# Minibinder variants against a bacterial 3-keto-disaccharide hydrolase domain-containing protein

Target sequence: MIRVTKAYAMRIATIGILPALCFLSPGFAKAEEIIPDTDQTTLLRGTARVSDGIRAVTGETDATGHGPITYYNVPFDEGTFSLSWKVEKEQSVAFVFDGKRNGKATHVLKVYVNGGPSKRSDENTLTLVTYDGSTRQKKKAKVVRHKHHADAGQWHEISVTFKGNQATVVVDRKTFTVTSERFRESIEKCGIGHFLETLQTKDVKIDTRT

Starting binder: SRRPVSSLTNDELRSLARRAYEEGRAEAGPENKYTFQDFLGALSSSTSDSADDPDNPFGAMLRAFRRVLAAV

Predicted starting complex, target first:
């Protein structure tokens, strides 16, 4: 009967601690999968409940007409934000990606995904809104629309990958790409918002591994 | 008497939002290409954008919604 288990695991940790090597390996130190914890998650408006790995946000629209939004305060340069979502009622779900300018959060990218088919065909869209501060028409958003929707009552998946000046949005295996020099800047936080009744989310993560 | 926003049903709130969208779009003019679903998306996001910012593409619709909600 053998008990040779202890010296073991500790020797491996030492390799990562040779700080000069970590300092000189700039691609290494940032590659990871991050699951936002409670301290990294904020809710503006509404009430959140978590059960069995599913976060459900419900609430009332405030006096300004805005609905609930959850922020994941996990900064990154290049990487992928991903989650699964489901809404009870047909609506547009917003995915928000903020950077920082002059110490304040500012929009970099928004993705609007419609929650079901509409008889108005111009409402069956995935919309990409970029905020490029390099244009002479400051504060104007650039809008690109694609025919797409994600039906209410069903689970959908999104991933948004920032690499260089490109953002690659994947919704339910469909790929959409947009470019902006703003995407070279760090993303400070990612958010998801809705307007009507309950939004459910699961499997939220940020992956900086290349 | 005026109802608080919290007492509105989801169907009422969506109907008021549709009206605000149509009024604000008429004010903004035909070059504004945002859809009603895009407006709902804007209501689902909240950051530094202001309804009174002249460069906010949803500004007219947000101001109309504020008026419509205040009149309930």
């Amino acid at each position: 009967m053998i008990r040779v288990t202890k010296a073991y695991a500790m020797r491996i940790a030492t390799i990562g601690i040779l700080p000069a090597l970590c300092f000189l390996s700039p691609g290494f130190a940032k590659a990871e999968e991050i699951i936002p914890d409670t301290d990294q998650t904020t809710l503006l408006r509404g009430t959140a409940r978590v059960s069995d790995g599913i976060r459900a946000v419900t609430g009332e629209t405030d006096a300004t007409g805005h609905g609930p939004i959850t922020y994941y305060n996990v900064p990154f340069d290049e990487g992928t934000f991903s989650l699964s979502w489901k809404v009870e009622k047909e609506q547009s779900v917003a995915f928000v990606f903020d950077g920082k300018r002059n110490g304040k959060a500012t929009h970099v990218l928004k993705v609007y995904v419609n929650g079901g088919p509409s008889k108005r065909s111009d409402e069956n869209t995935l919309t990409l809104v970029t905020y490029d501060g390099s244009t002479r028409q400051k504060k104007k958003a650039k809008v690109v629309r694609h025919k797409h929707h994600a039906d209410a009552g069903q689970w959908h998946e999104i991933s948004v990958t920032f690499k260089g000046n490109q953002a690659t949005v994947v919704v339910d295996r469909k790929t959409f790409t947009v470019t902006s020099e703003r995407f070279r800047e760090s993303i400070e936080k990612c958010g998801i918002g809705h307007f009507l009744e309950t939004l459910q989310t699961k499997d939220v993560k940020i992956d900086t591994r290349t | 008497s005026r109802r608080p926003v919290s007492s509105l049903t989801n169907d009422e709130l969506r109907s008021l939002a549709r009206r605000a969208y149509e009024e604000g779009r008429a004010e903004a003019g035909p070059e504004n290409k945002y859809t009603f679903q895009d407006f709902l998306g804007a209501l689902s996001s909240s950051t530094s954008d202001s309804a009174d910012d002249p460069d906010n593409p949803f500004g007219a619709m947000l101001r109309a919604f504020r008026r419509v909600l205040a009149a309930v």

All structures and effects described here come from computational prediction rather than measurement.

## The loop before helix 2 and the flanking helices

Trial 1 makes the binder swaps K33E+Y34N. The K33 backbone hydrogen-bonds to target R145, and Y34 rests against target V143. With these swaps, predicted affinity falls sharply. No reliable bound arrangement emerges, so the cause is uncertain, though losing the aromatic ring or reversing the charge could unseat this loop. The starting design remains the current lead.

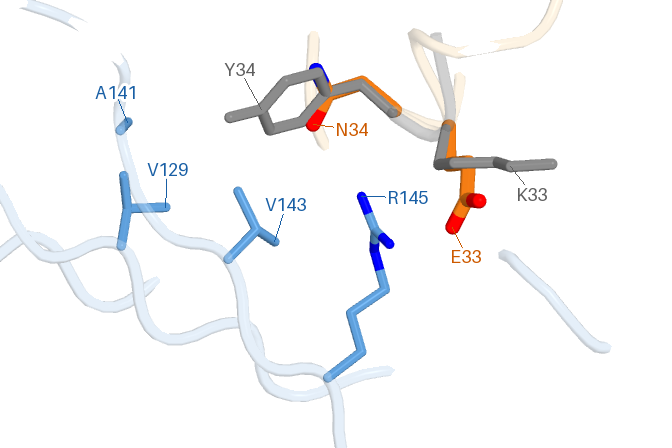
K33E+Y34N laid onto the earlier pose near target V143 and R145, with old side chains gray, new ones orange and target residues blue. These views use one predicted model apiece and draw its polar contacts as dashes; only those that persist from model to model count as bonds in the text.

Trial 2, L62A, shortens a helix 4 leucine that lies against target H66. The binder's hold on the target is expected to stay about the same. Alanine makes no lasting target contact, which suggests that the leucine's contact contributes little here. The swap is not kept.

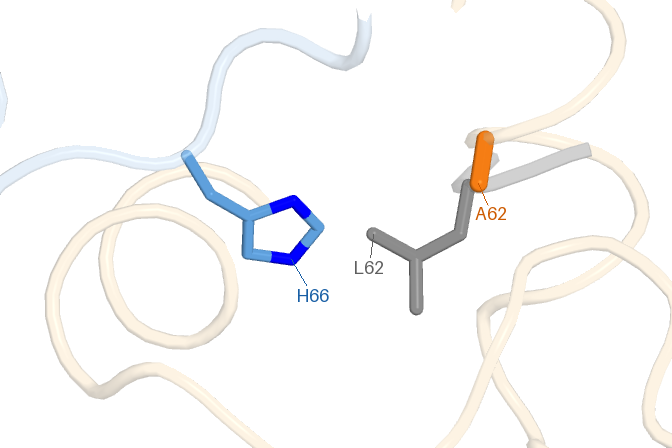
L62A beside target H66.

Trial 3 makes N10H in helix 1, where asparagine contacts target L196 and E197 and hydrogen-bonds to the latter. For this variant, the computed strength of binding persists. Histidine sits against target K89 and L196, and hydrogen bonds appear from binder Q37 to target S92 and from the binder S46 backbone to target R45. These may offset the lost E197 bond. The current lead keeps N10.

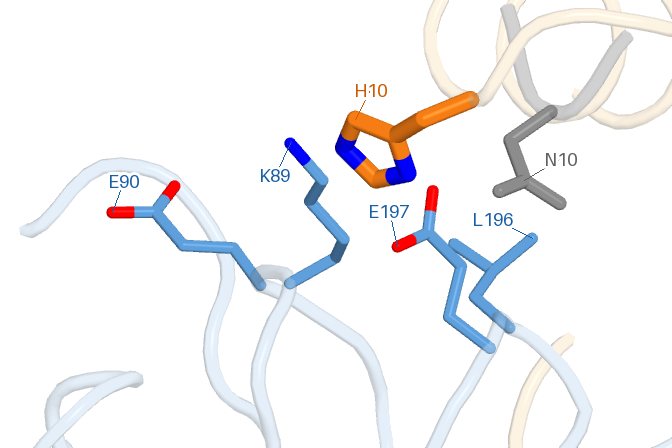
N10H among target K89, E90, L196 and E197.

## Helix 2 and its adjoining loops

Trial 4 combines L43W+D55W+L69S. L43, in helix 2, nestles against target G65 and F195 and shares a backbone hydrogen bond with target G67. Loop residue D55 grazes target K138, and L69 in helix 4 skims target A63 to G65. With these swaps, modelled affinity falls steeply, and the binder cannot be placed with confidence. Tryptophan may be too bulky at position 43, but its effect is not isolated.

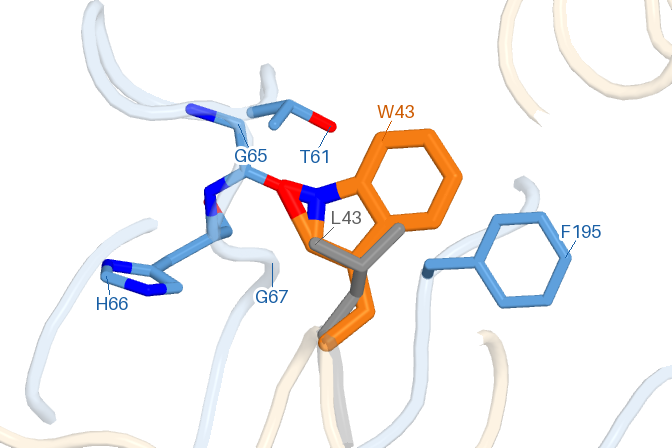
L43W near target G65, H66, G67 and F195.

Trial 5, T47S, removes a methyl group from a loop residue with no stable target contact. With serine present, the predicted hold is essentially unchanged. Serine only brushes target R45, D62 and H66, apparently too lightly to matter, and the current lead keeps T47.

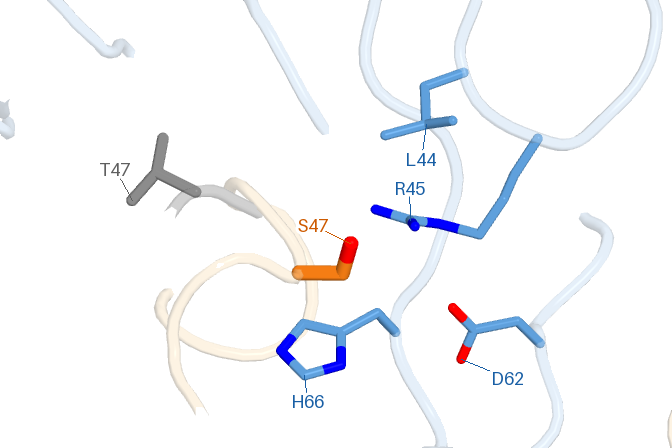
T47S near target R45, D62 and H66, with the old binder laid onto the new pose.

Trial 6, S44G, removes a helix 2 side chain that presses against target H194. For this variant, the predicted strength of binding grows. Glycine lightly meets target P68, I69, A94 and G193 to F195, while binder Q37 and D38 gain hydrogen bonds to target S92 and N114, respectively. Glycine usually costs helix stability, but here it probably lets the helix settle closer to the target. This variant becomes the current lead.

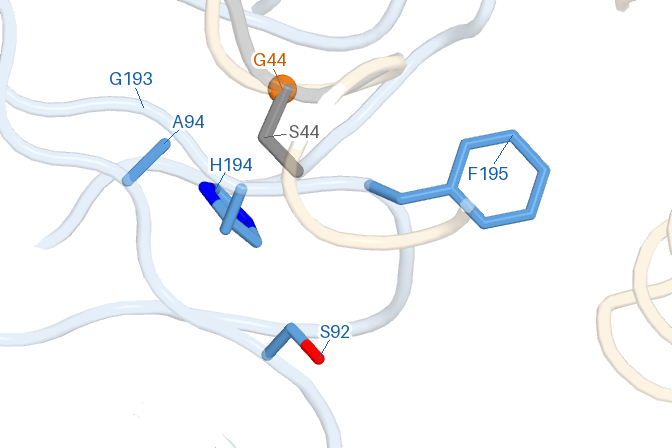
S44G facing target S92, A94, G193, H194 and F195.

Trial 7 makes G44Y+L62Y. G44 has the light contacts just described, and L62 now only grazes target H66. With both tyrosines, computed affinity falls far below that of the current lead, and no dependable complex is predicted. A ring at position 44 plausibly props the helix off the surface, although L62Y may contribute.

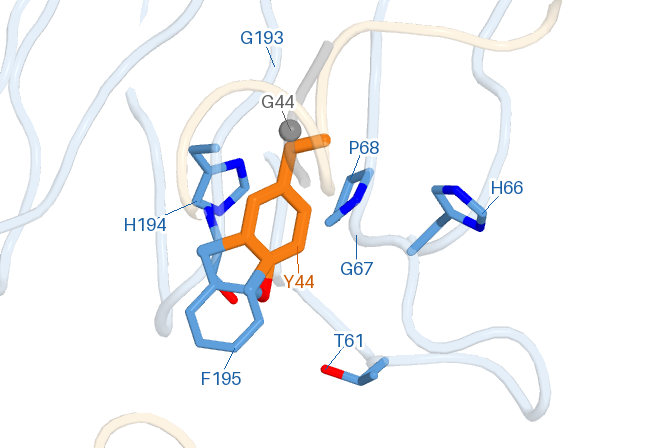
G44Y near target P68, G193, H194 and F195.

Trial 8, L40P, replaces a helix 2 leucine that leans on target F195. Provided proline is present, the binder's hold is expected to loosen greatly. The binding position becomes uncertain. Proline lacks the amide hydrogen that a helix needs, so it probably distorts helix 2 besides removing a hydrophobic contact.

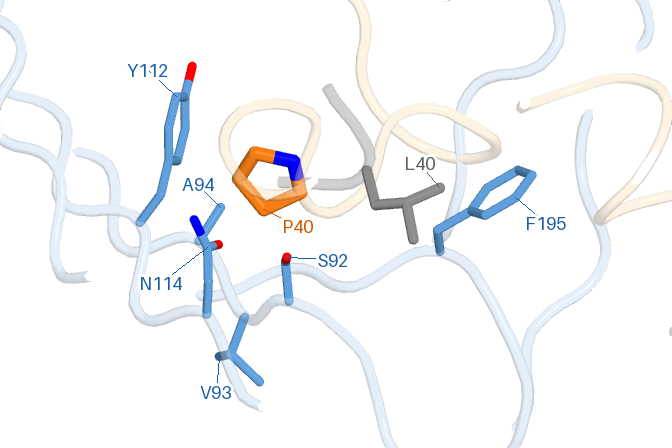
L40P laid onto the earlier pose near target S92, A94 and F195.

Trial 9 combines L43I+D49P+F65V. L43 contacts target F195 and bonds to target G67, D49 in helix 3 has no steady partner, and F65 in helix 4 covers target G65 and F195. For this variant, the modelled strength of binding shrinks markedly. I43 retains the leucine's contacts and adds target H66, P49 stays unengaged, and V65 scarcely reaches target G65. Reduced cover of F195 could be responsible, as could helix strain from proline and the β-branched residues.

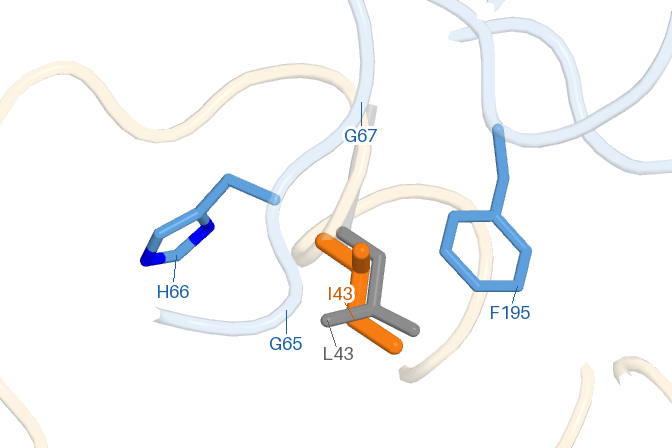
L43I beside target G65, H66, G67 and F195.

Trial 10 makes Y34D+D38Q. Y34 lies on target V143, while D38 in helix 2 hydrogen-bonds to target N114 and T127 and forms a salt bridge with target R145. With this pair, predicted affinity drops sharply, and no trustworthy placement results. The likely costs are the lost nonpolar cover for V143 and the lost charge at position 38, in unknown proportions.

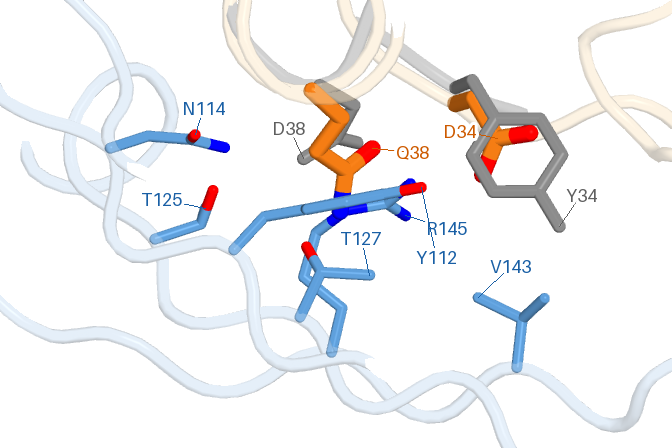
Y34D+D38Q laid onto the earlier pose near target N114, T127, V143 and R145.

Trial 11, G44Q, changes only the glycine that skims target A94, H194 and their neighbours. With glutamine present, the computed hold loosens greatly. Q44 hydrogen-bonds to the target S92 backbone and contacts target H194 and F195. However, binder R14 and A17 lose their contacts with target L196 and F195, and binder D38 loses its bond to target N114. The longer side chain seems to act as a wedge, gaining local contacts at the expense of the wider fit.

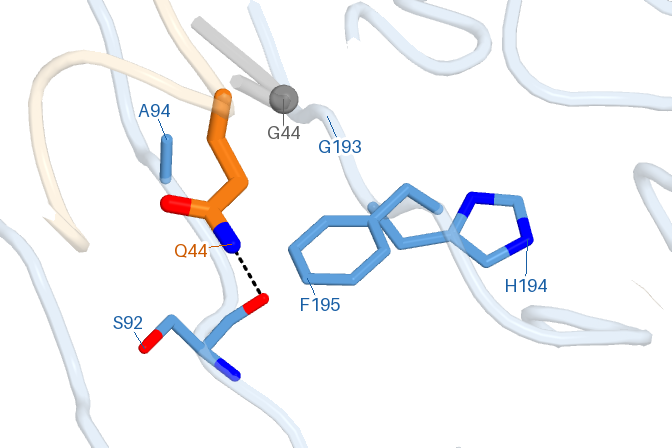
G44Q among target S92, A94, H194 and F195.

Trial 12 makes V5N+D38Y. V5, in the N-terminal loop, touches target T61, and D38 links to target N114, T127 and R145. For this variant, the expected strength of binding shrinks. N5 makes no lasting contact, and Y38 lies against target Y112, T127 and V129 without the aspartate's polar bonds. Aromatic contact appears to be a poor substitute for that network, though V5N may share the cost.

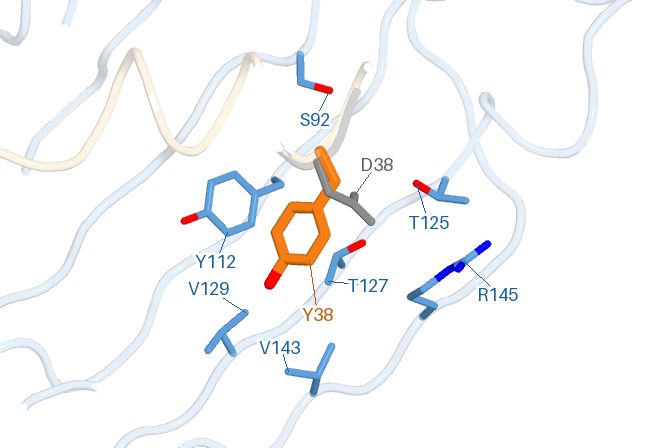
D38Y near target Y112, T127, V129 and R145.

## Helix 3 and its surroundings

Trial 13 combines A42T+S48N+F65Q. A42 in helix 2 brushes target H66 and Y112, S48 in helix 3 brushes the same histidine, and F65 covers target G65 and F195. With these swaps, predicted affinity rises. T42 keeps the same faint contacts, N48 reaches target H107, and Q65 retains target G65 but leaves F195. Binder R14 trades its bond to target E90 for a salt bridge with target E197. The new contacts may explain the gain, but no single swap can be credited. This variant becomes the current lead.

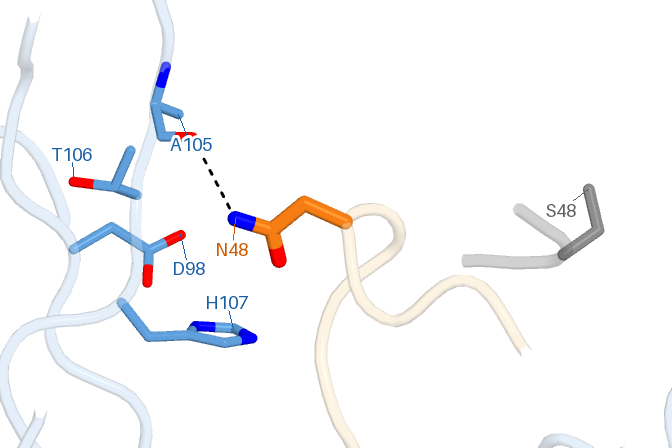
S48N near target D98 and H107, with the old binder laid onto the new pose.

Trial 14 makes T42A+S50D. T42 lightly touches target H66 and Y112, and S50 in helix 3 has no consistent target contact. Provided both swaps are present, the hold is predicted to tighten. A42 only grazes target Y112, whereas D50 rests against target H107 and hydrogen-bonds to it. The binder S45 and S46 backbones also gain bonds to target K110 and R45, although binder R18 loses its salt bridge with target E123. Aspartate may anchor this stretch, but the return to alanine could also help. Both swaps pass into the current lead.

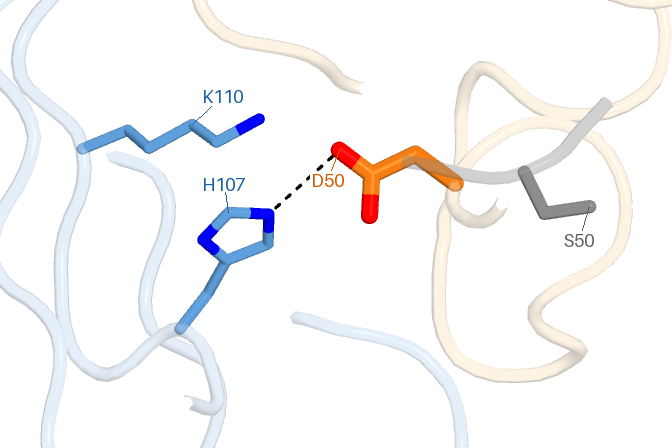
S50D beside target H107 and K110.

Trial 15 combines D50F+P54A+L69F. D50 bonds to target H107, loop residue P54 skims target K140, and L69 now sits against target T64. For this variant, the computed strength of binding shrinks severely. F50 touches H107 without a hydrogen bond, A54 grazes target K138, and F69 shifts to target G65. The salt bridge from binder R14 to target E197 also disappears. Lost polar bonds and a more flexible loop are both plausible causes.

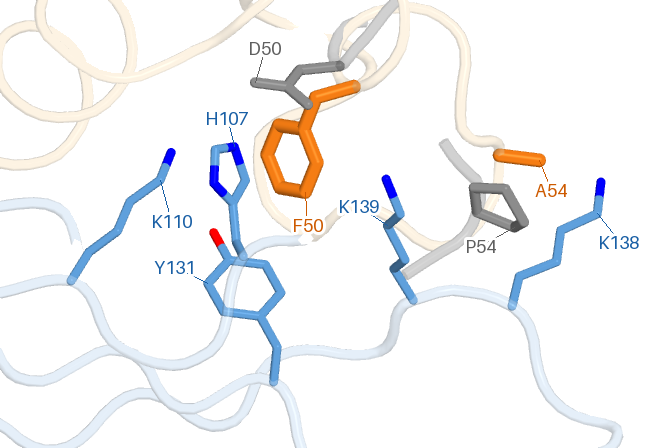
D50F+P54A near target H107, K110, K138 and K139.

Trial 16 makes L43G+D55N+L62I. L43 fits against target H66 and F195 and bonds to target G67. D55 now contacts target K139 and pairs its backbone with target A141, while L62 meets target H66. With these swaps, modelled affinity falls steeply. G43 keeps only faint contacts, N55 bonds instead to the target S134 backbone, and I62 disengages. Removing the packing around target H66 and F195 probably matters, though the rearranged loop may too.

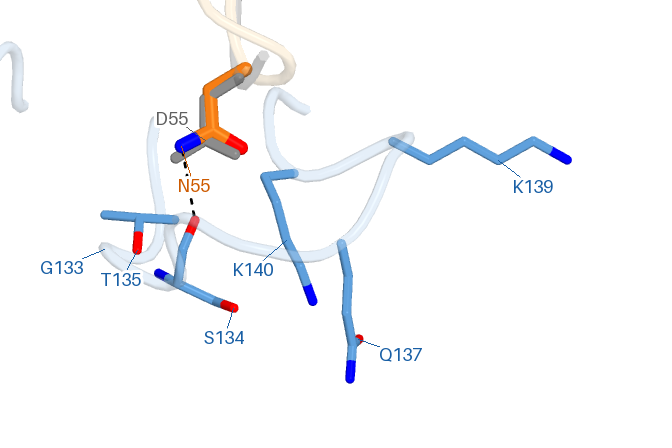
D55N near target S134, K139 and K140.

Trial 17 makes L43S+T47Q. L43 engages target H66, G67 and F195 as before, and T47 brushes target L44, H66 and Y71. With this pair present, the hold is expected to loosen. S43 preserves the backbone bond to G67 but loses the side-chain packing, while Q47 contacts and hydrogen-bonds to target Y71. That addition apparently does not compensate for the missing leucine.

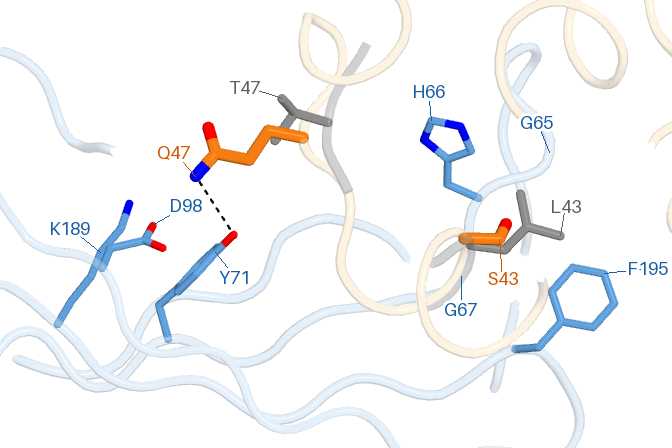
L43S+T47Q near target H66, G67, Y71 and F195.

## The whole interface

The best design is the trial 14 variant, which differs from the start by S44G+S48N+S50D+F65Q. It is predicted to bind far more strongly than the start, with a confidently modelled interface.

Final binder: SRRPVSSLTNDELRSLARRAYEEGRAEAGPENKYTFQDFLGALGSSTNDDADDPDNPFGAMLRAQRRVLAAV

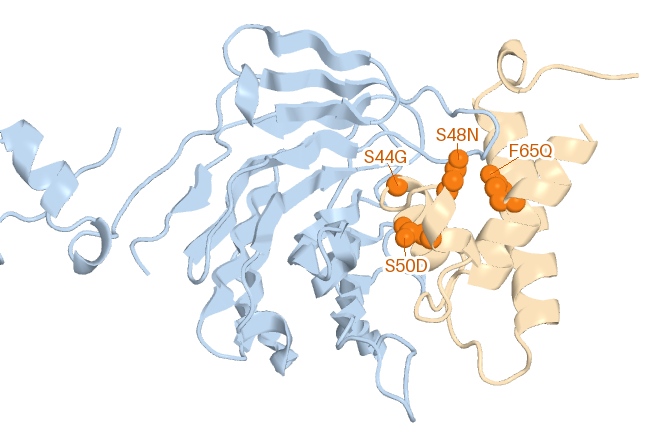
The final complex, with the target pale blue, the binder pale orange and side chains that differ from the start as orange spheres.

The predictions favor a binder that seats helix 2 close to the target. Glycine is preferred at binder position 44, facing target H194, where serine does less well and glutamine much worse. Leucines at binder positions 40 and 43 cover target F195, assisted by binder A17. Binder D38 supplies a short, negatively charged partner for target N114, T127 and R145, and binder Y34 lays a ring against target V143. The preferences at positions 34, 38 and 43 rest on combined swaps.

Beyond that helix, the predictions favor polar contacts: binder S45 and S46 with target K110, and a hydrogen-bonding residue such as aspartate at position 50 with target H107. Binder N48 and Q65 are compatible with the best fit, although their separate contributions are unknown and N48 now lies against target T64. Binder positions 10, 47 and 62 tolerate the single swaps tried. The changes to avoid are bulk at position 44, proline within helix 2, and giving up the leucine at 43 or the aspartate at 38, even where the variant gains new contacts.